A leucine wedged between a serine and an aspartate, in a neighborhood crowded with acidic side chains, marks this site on acyl carrier protein. The binder is an antibody Fv.

Target sequence: MSSSTEKRIKKIISEQLGIKQENIVNTDVFTKDLGADSLDTVELVMALEEEFDTEISDENAEKITTVQEAINYFNNFKN

Starting design: VH: QVQLQQSRAELARPGASVKMSCKASGYKFTYGLIQWVKQRPGQALEWIGYIIPKYGITKNNQKFKDKATLTADKSSSTAYMQLSSLTSDDSAVYYCARSLAPPYYWGQGTTLTVSS VL: DIVLTQSPAILSVTPGDSVSLSCRASQSISNKLHWYQQRSHESPRLLITYASNLASGIPSRFSGNGSGTDFTLNINSVETEDFGMYFCQQRLNGTFTFGGGTKLEIK

This is the structural model for those sequences.
């Protein structure tokens, strides 16, 4: 079952990396599986910060390497 | 609504420097990077470089590394480009653009005329 | 550096015609190619991202395809508002390069 957070994150990933939403697997690694280069990853973090209206510390951004890790991080704002 | 408002047209002499601005509104300035692009009349777009305001990180096209200096002021949500040692080849329209999908937003351009 | 070569330089058509614009990269850039439209005296406008993804608000008569080195922008049934310049752009590894442009003009 897709959550609202999952759908929002996959939409951002799709827009930032040019991957169709249906082709994004939650275990995908942004660099290895989705083809993100270093600028792409910086831009992706900034796009997620804008979508969820929050700042991600550099420490936390480094921990977010897969789609599922991004979903987990932003699910903490669901409540 | 995202807007990038660029400074007014500039007239300069060869050898001078100019500093033009790109003021962002409608989004938090640290969410994205600002590109700068040159276009001479009837010519293609040329990438100058970008700045990432959140980190102060810049990258320039090698062609422009000694020509253009990119800075940003987070408190005023404004990016700046300084062009040095001006020649007539620097006469062009200069655009800033926010590069964060979606969509890219472009400023209206600043025309620079360099003449003796 | 990666060079983008656009052809033809000028394409003269009648409204209603369908056209294809070419962009060729000097080395593979995967799908990291974007298309822009620039009407006379206006700023560029994003049309297509990642070779084939239509940007928000862009009419469906625009489409893109290609991967690697050869990319195409298609305009199905050209409208009078479509005349102007078209640029491809790549952004591999944090560098940005524009093609030389194709002018789409009324025949």
């Amino acid at each position: 079952m897709s959550s609202s957070t999952e759908k929002r994150i996959k939409k951002i990933i799709s827009e930032q990396l040019g991957i169709k939403q249906e082709n994004i697997v939650n275990t995908d690694v942004f660099t290895k599986d989705l083809g993100a280069d270093s600028l792409d990853t910086v831009e992706l973090v900034m796009a997620l910060e804008e979508e969820f209206d929050t700042e991600i510390s550099d420490e936390n951004a480094e921990k977010i390497t897969t789609v599922q890790e991004a979903i987990n991080y932003f699910n903490n704002f669901k409540n | 609504q995202v807007q990038l408002q660029q400074s007014r047209a500039e007239l300069a002499r060869p050898g001078a420097s100019v500093k033009m601005s790109c003021k962002a509104s409608g989004y938090k300035f640290t969410y994205g990077l600002i590109q700068w692009v040159k276009q001479r009349p009837g010519q293609a777009l040329e990438w100058i470089g970008y700045i990432i305001p959140k980190y102060g990180i810049t990258k320039n096209n090698q062609k422009f590394k000694d020509k253009a200096t990119l800075t940003a002021d987070k408190s005023s949500s404004t990016a700046y480009m300084q062009l040095s040692s001006l020649t007539s080849d620097d006469s062009a329209v200069y655009y800033c653009a926010r590069s964060l999908a979606p969509p890219y937003y472009w400023g209206q351009g600043t025309t620079l005329t360099v003449s003796s | 550096d990666i060079v983008l070569t656009q052809s033809p330089a000028i394409l003269s058509v009648t409204p209603g015609d369908s056209v294809s614009l070419s962009c060729r990269a000097s080395q593979s850039i995967s799908n990291k190619l974007h298309w822009y439209q620039q009407r006379s005296h206006e700023s560029p406008r994003l049309l297509i991202t990642y070779a084939s993804n239509l940007a928000s608000g862009i009419p469906s008569r625009f489409s893109g395809n290609g991967s690697g080195t050869d990319f195409t922008l298609n305009i199905n049934s050209v409208e009078t508002e479509d005349f102007g310049m078209y640029f491809c752009q790549q952004r591999l590894n944090g560098t940005f390069t524009f093609g030389g442009g194709t002018k789409l003009e009324i025949k």

Every structure and binding change here is a computer prediction, not a measurement. Binder residues carry HC (heavy chain) or LC (light chain) and are numbered sequentially along each chain; unprefixed residues belong to the target. Each mutant is built on and compared with the template, the best design so far.

HC Y50R replaces a CDR-H2 tyrosine that rests against L39. Note on this substitution: predicted binding goes down. The arginine only grazes L39, and HC I52 loses M46. A charged side chain probably covers this leucine less well than a ring does.

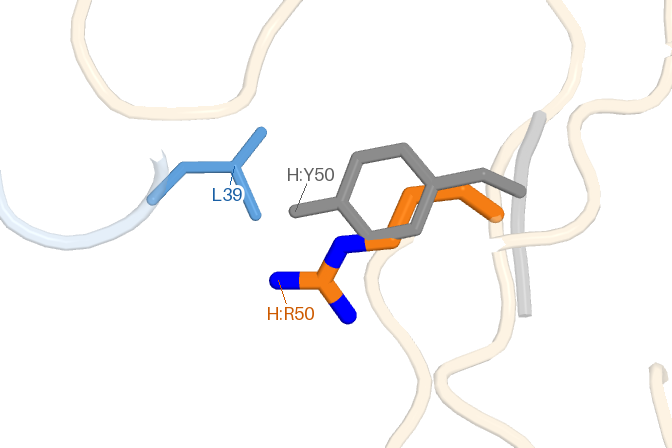
HC Y50R beside L39, with the old side chain gray, the new one orange and the target blue. The close-ups each come from a single predicted structure, whose polar contacts are dashed; the description keeps to bonds found in a majority of the models.

LC Y50R replaces a CDR-L2 tyrosine that lies along Q16, L17 and G18 and hydrogen-bonds to the Q16 backbone. The takeaway: modelled binding holds about steady. Arginine keeps the hydrogen bond and gains a salt bridge to D40 but stops packing against Q16, perhaps an even trade.

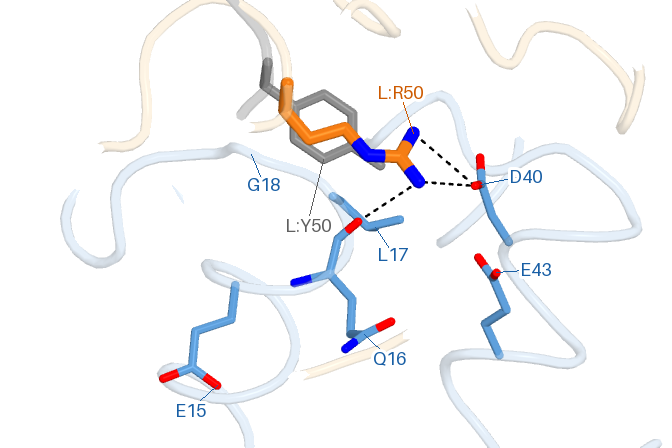
LC Y50R with Q16, L17, G18 and D40.

LC S52D changes a CDR-L2 serine with no stable target contact. Our annotation: affinity-enhancing in the prediction, so this becomes the template. The aspartate makes no lasting contact either, leaving the gain unexplained by this structure.

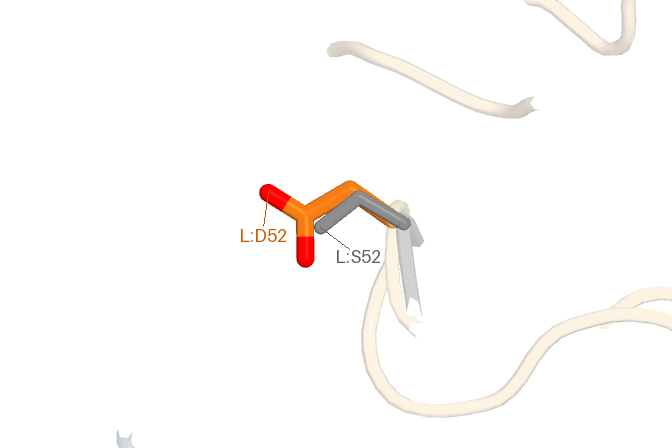
LC S52D, with no target residue near enough to draw.

HC Y31K replaces a CDR-H1 tyrosine packed against E49 and E50. Relative to the template, it seems to leave predicted complex formation largely unaffected. Lysine forms salt bridges with E49 and E55 but gives up the E50 packing, which may cancel the benefit. Elsewhere, LC D52 now pairs with K20, a possible clue to its value.

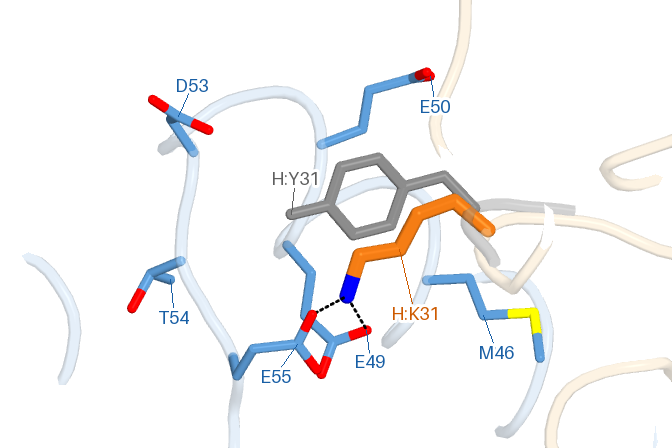
HC Y31K with E49, E50 and E55.

The next mutant combines HC Y31A, LC N53R and LC G94N. The tyrosine lies on E49 and E50, the asparagine brushes G18, and the glycine brushes D37 and L39. The computed verdict: probably a neutral change. Alanine retains only E50, LC R53 hydrogen-bonds to S14 and the I19 backbone, and LC N94 hydrogen-bonds to S38. Gains and losses may balance.

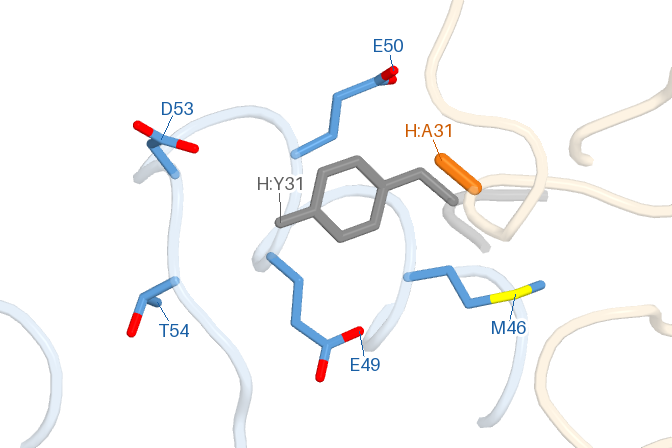
HC Y31A with E49 and E50.

HC Y31R again replaces the tyrosine over E49 and E50. From what the model says, it likely enhances binding, and it joins the template. Arginine keeps both packing contacts, forms salt bridges with D53 and E55, and hydrogen-bonds to the T54 backbone. Its long chain and broad guanidinium group apparently add charge pairing without the packing loss seen with lysine.

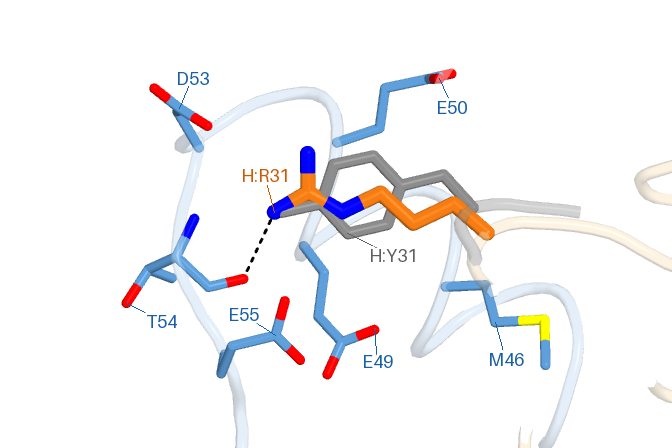
HC Y31R with E49, E50, D53, T54 and E55.

HC K28H, HC L33F and LC K32T come together. Beforehand, HC K28 pairs with E55, HC L33 packs against L39 and E43, and LC K32 hydrogen-bonds to the G35 backbone. Note on the trio: expected binding goes down. Phenylalanine extends the packing to V42 and M46, but both lysine interactions vanish. Either lost charge or added bulk could be responsible.

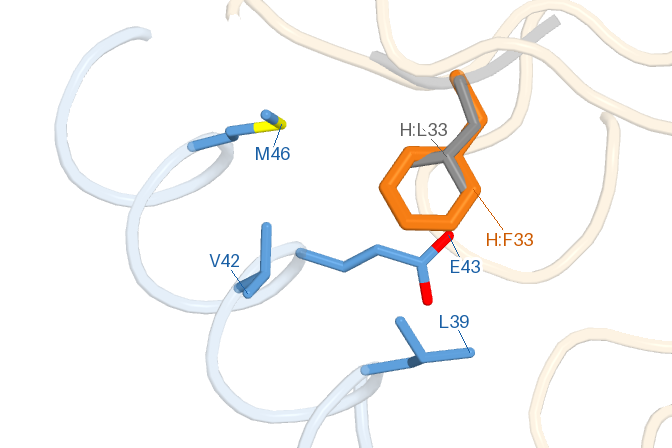
HC L33F with L39, V42, E43 and M46.

HC L100P replaces a CDR-H3 leucine that contacts E43, M46 and A47 and makes a backbone hydrogen bond to Q16. Here the takeaway is that predicted binding deteriorates. Proline keeps only E43, while the HC R98 salt bridge to E50 and the HC A101 backbone bond to E43 disappear. Short and rigid, proline probably both covers less helix and distorts the loop.

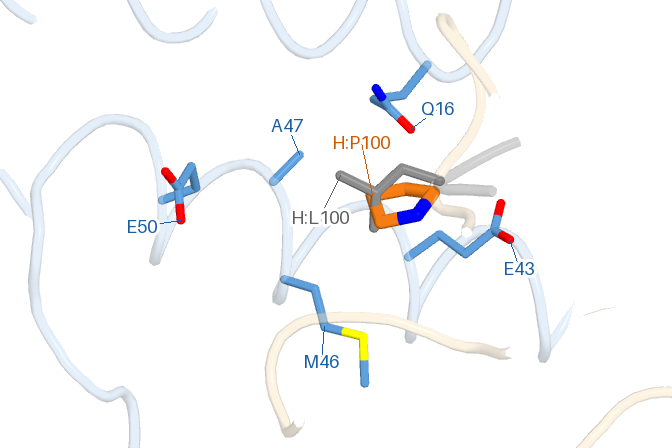
HC L100P with Q16, E43, M46 and A47.

HC R31Y and LC D52S restore starting residues, alongside HC P102A. The arginine engages E49, E50 and D53 through E55, the aspartate pairs with K20, and the proline has no stable partner. Annotation: roughly affinity-neutral, as computed. The salt bridges go, alanine finds no partner, and HC I52 settles against V42 and M46. That packing may compensate, but the tie cautions against treating either earlier gain as indispensable.

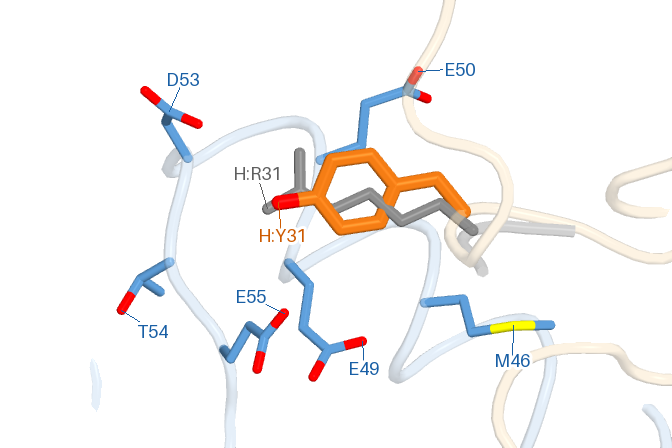
HC R31Y with E49, E50, D53 and E55.

HC L33T shrinks the leucine lying against L39 and E43. Compared with the template, modelled complex formation seems little affected. Threonine hydrogen-bonds to E43, while HC I52 picks up L39 and V42, plausibly making up for the lost packing.

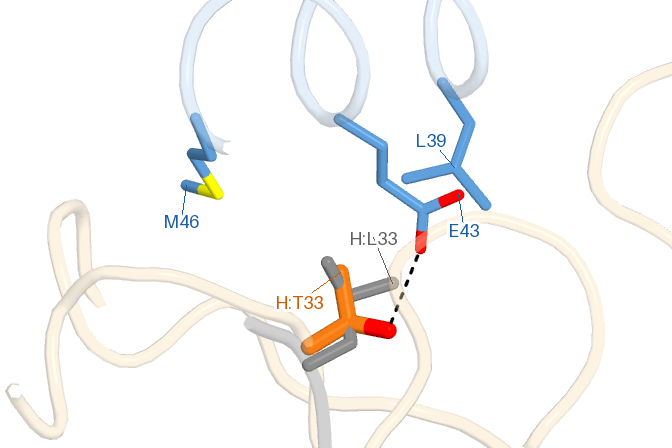
HC L33T with L39, E43 and M46.

HC K54S removes a CDR-H2 lysine that lies against M46 and pairs with E49. The prediction: probably a neutral change. Serine holds no contact, though HC L33 now reaches M46. This salt bridge appears dispensable, perhaps because water competes well for both charges.

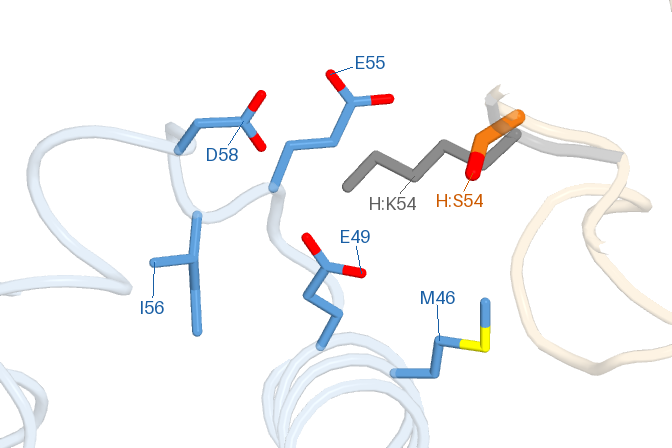
HC K54S with M46 and E49.

HC G32A, HC L33Y and LC G94V each add bulk. HC G32 skims M46, HC L33 contacts L39 and E43, and LC G94 skims D37 and L39. According to the model, the combination likely diminishes binding. Tyrosine adds a hydrogen bond to E43 and valine packs against L39, but HC R98 loses E50 and HC L100 loses Q16 and A47. Crowding may displace CDR-H3.

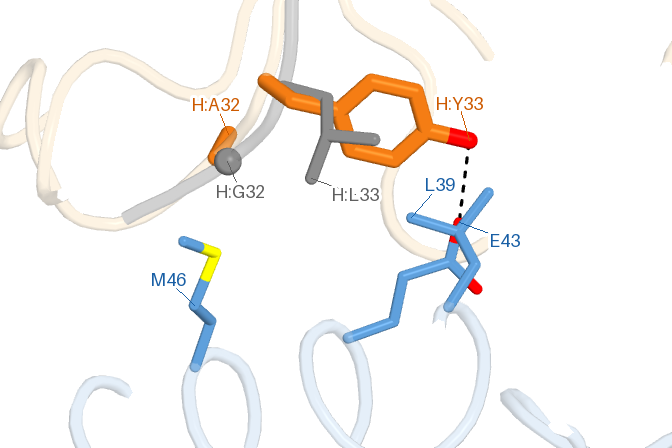
HC L33Y and HC G32A with L39, E43 and M46.

LC D52S, LC L92H and LC N93G alter an aspartate paired with K20, a leucine without stable contacts, and an asparagine grazing D37. Note on this mutant: computed binding goes down. The new residues add no contacts, and K20 loses both its salt bridge and its hydrogen bond with LC N53. Releasing K20 may contribute, although the earlier mutant containing LC D52S held level, so the CDR-L3 substitutions could also matter.

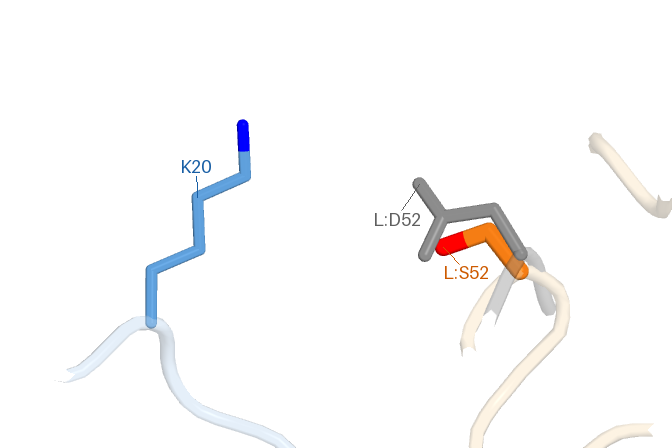
LC D52S with K20.

HC L33Y, on its own, replaces the leucine against L39 and E43. The takeaway: predicted binding deteriorates. Tyrosine keeps that packing and hydrogen-bonds to E43, but HC A101 loses its backbone bond to the same glutamate. Every mutant with a ring here fares worse while threonine is tolerated, suggesting limited room.

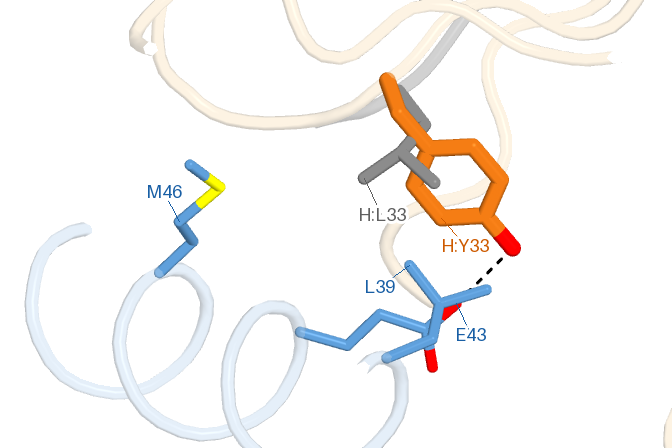
HC L33Y with L39, E43 and M46.

HC Y50F, HC S99T and HC L100V are all conservative substitutions. The tyrosine covers L39, the serine brushes E43, and the leucine touches Q16, E43, M46 and A47. Annotation: affinity-reducing in the model. Phenylalanine and threonine preserve their predecessors' contacts, but valine loses Q16 and A47, and LC R91 slips off L39. Shorter reach at HC 100 would fit the proline result, though this mutant cannot isolate it.

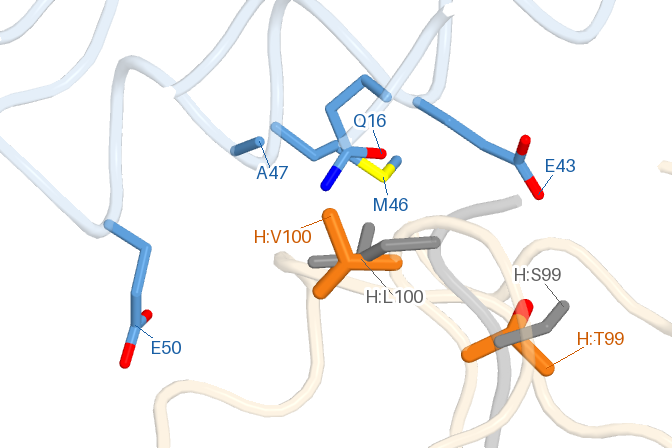
HC L100V and HC S99T with Q16, E43, M46 and A47.

HC P102A, HC P103K and LC L92G replace residues with no stable target contacts. Relative to the template, the set is predicted to favor complex formation, and it is carried forward. HC K103 forms a salt bridge with E15, HC A102 just reaches that residue, and LC G92 stays out of contact. Meanwhile HC I52 gains V42 and M46. The new charge pair and a less constrained CDR-H3 are plausible causes, but no substitution earns the credit alone.

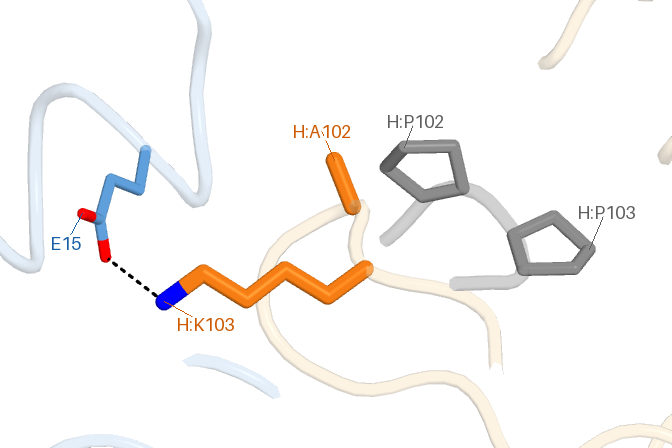
HC P103K and HC P102A near E15, with the old binder overlaid on the new pose.

This mutant is the best overall, with a confidently modelled interface and far better predicted binding than the start. It carries HC Y31R, HC P102A, HC P103K, LC S52D and LC L92G.

Final design: VH: QVQLQQSRAELARPGASVKMSCKASGYKFTRGLIQWVKQRPGQALEWIGYIIPKYGITKNNQKFKDKATLTADKSSSTAYMQLSSLTSDDSAVYYCARSLAAKYYWGQGTTLTVSS VL: DIVLTQSPAILSVTPGDSVSLSCRASQSISNKLHWYQQRSHESPRLLITYADNLASGIPSRFSGNGSGTDFTLNINSVETEDFGMYFCQQRGNGTFTFGGGTKLEIK

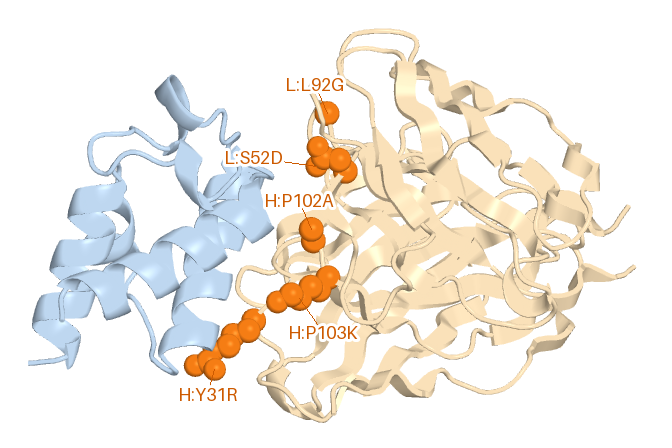
The final complex, with the target pale blue, the binder pale orange and the changed side chains as orange spheres.

For this target, the predictions favor a hydrophobic center surrounded by complementary charges. L39, V42, M46 and A47 suit nonpolar cover: a ring at HC 50, isoleucine at HC 52, a modest side chain at HC 33 and leucine at HC 100, assisted by LC F96. Around them, the best design sets HC R31 against D53 and E55, HC R98 against E50, HC K103 against E15, and LC R91 against D40 and E43. K20 takes the opposite charge, LC D52, while LC Y50 lines Q16 through G18.

The predictions argue against arginine at HC 50, rings at HC 33, and proline or possibly other shorter residues at HC 100. Extra salt bridges alone are not enough: those that come at the cost of packing bring no clear predicted gain.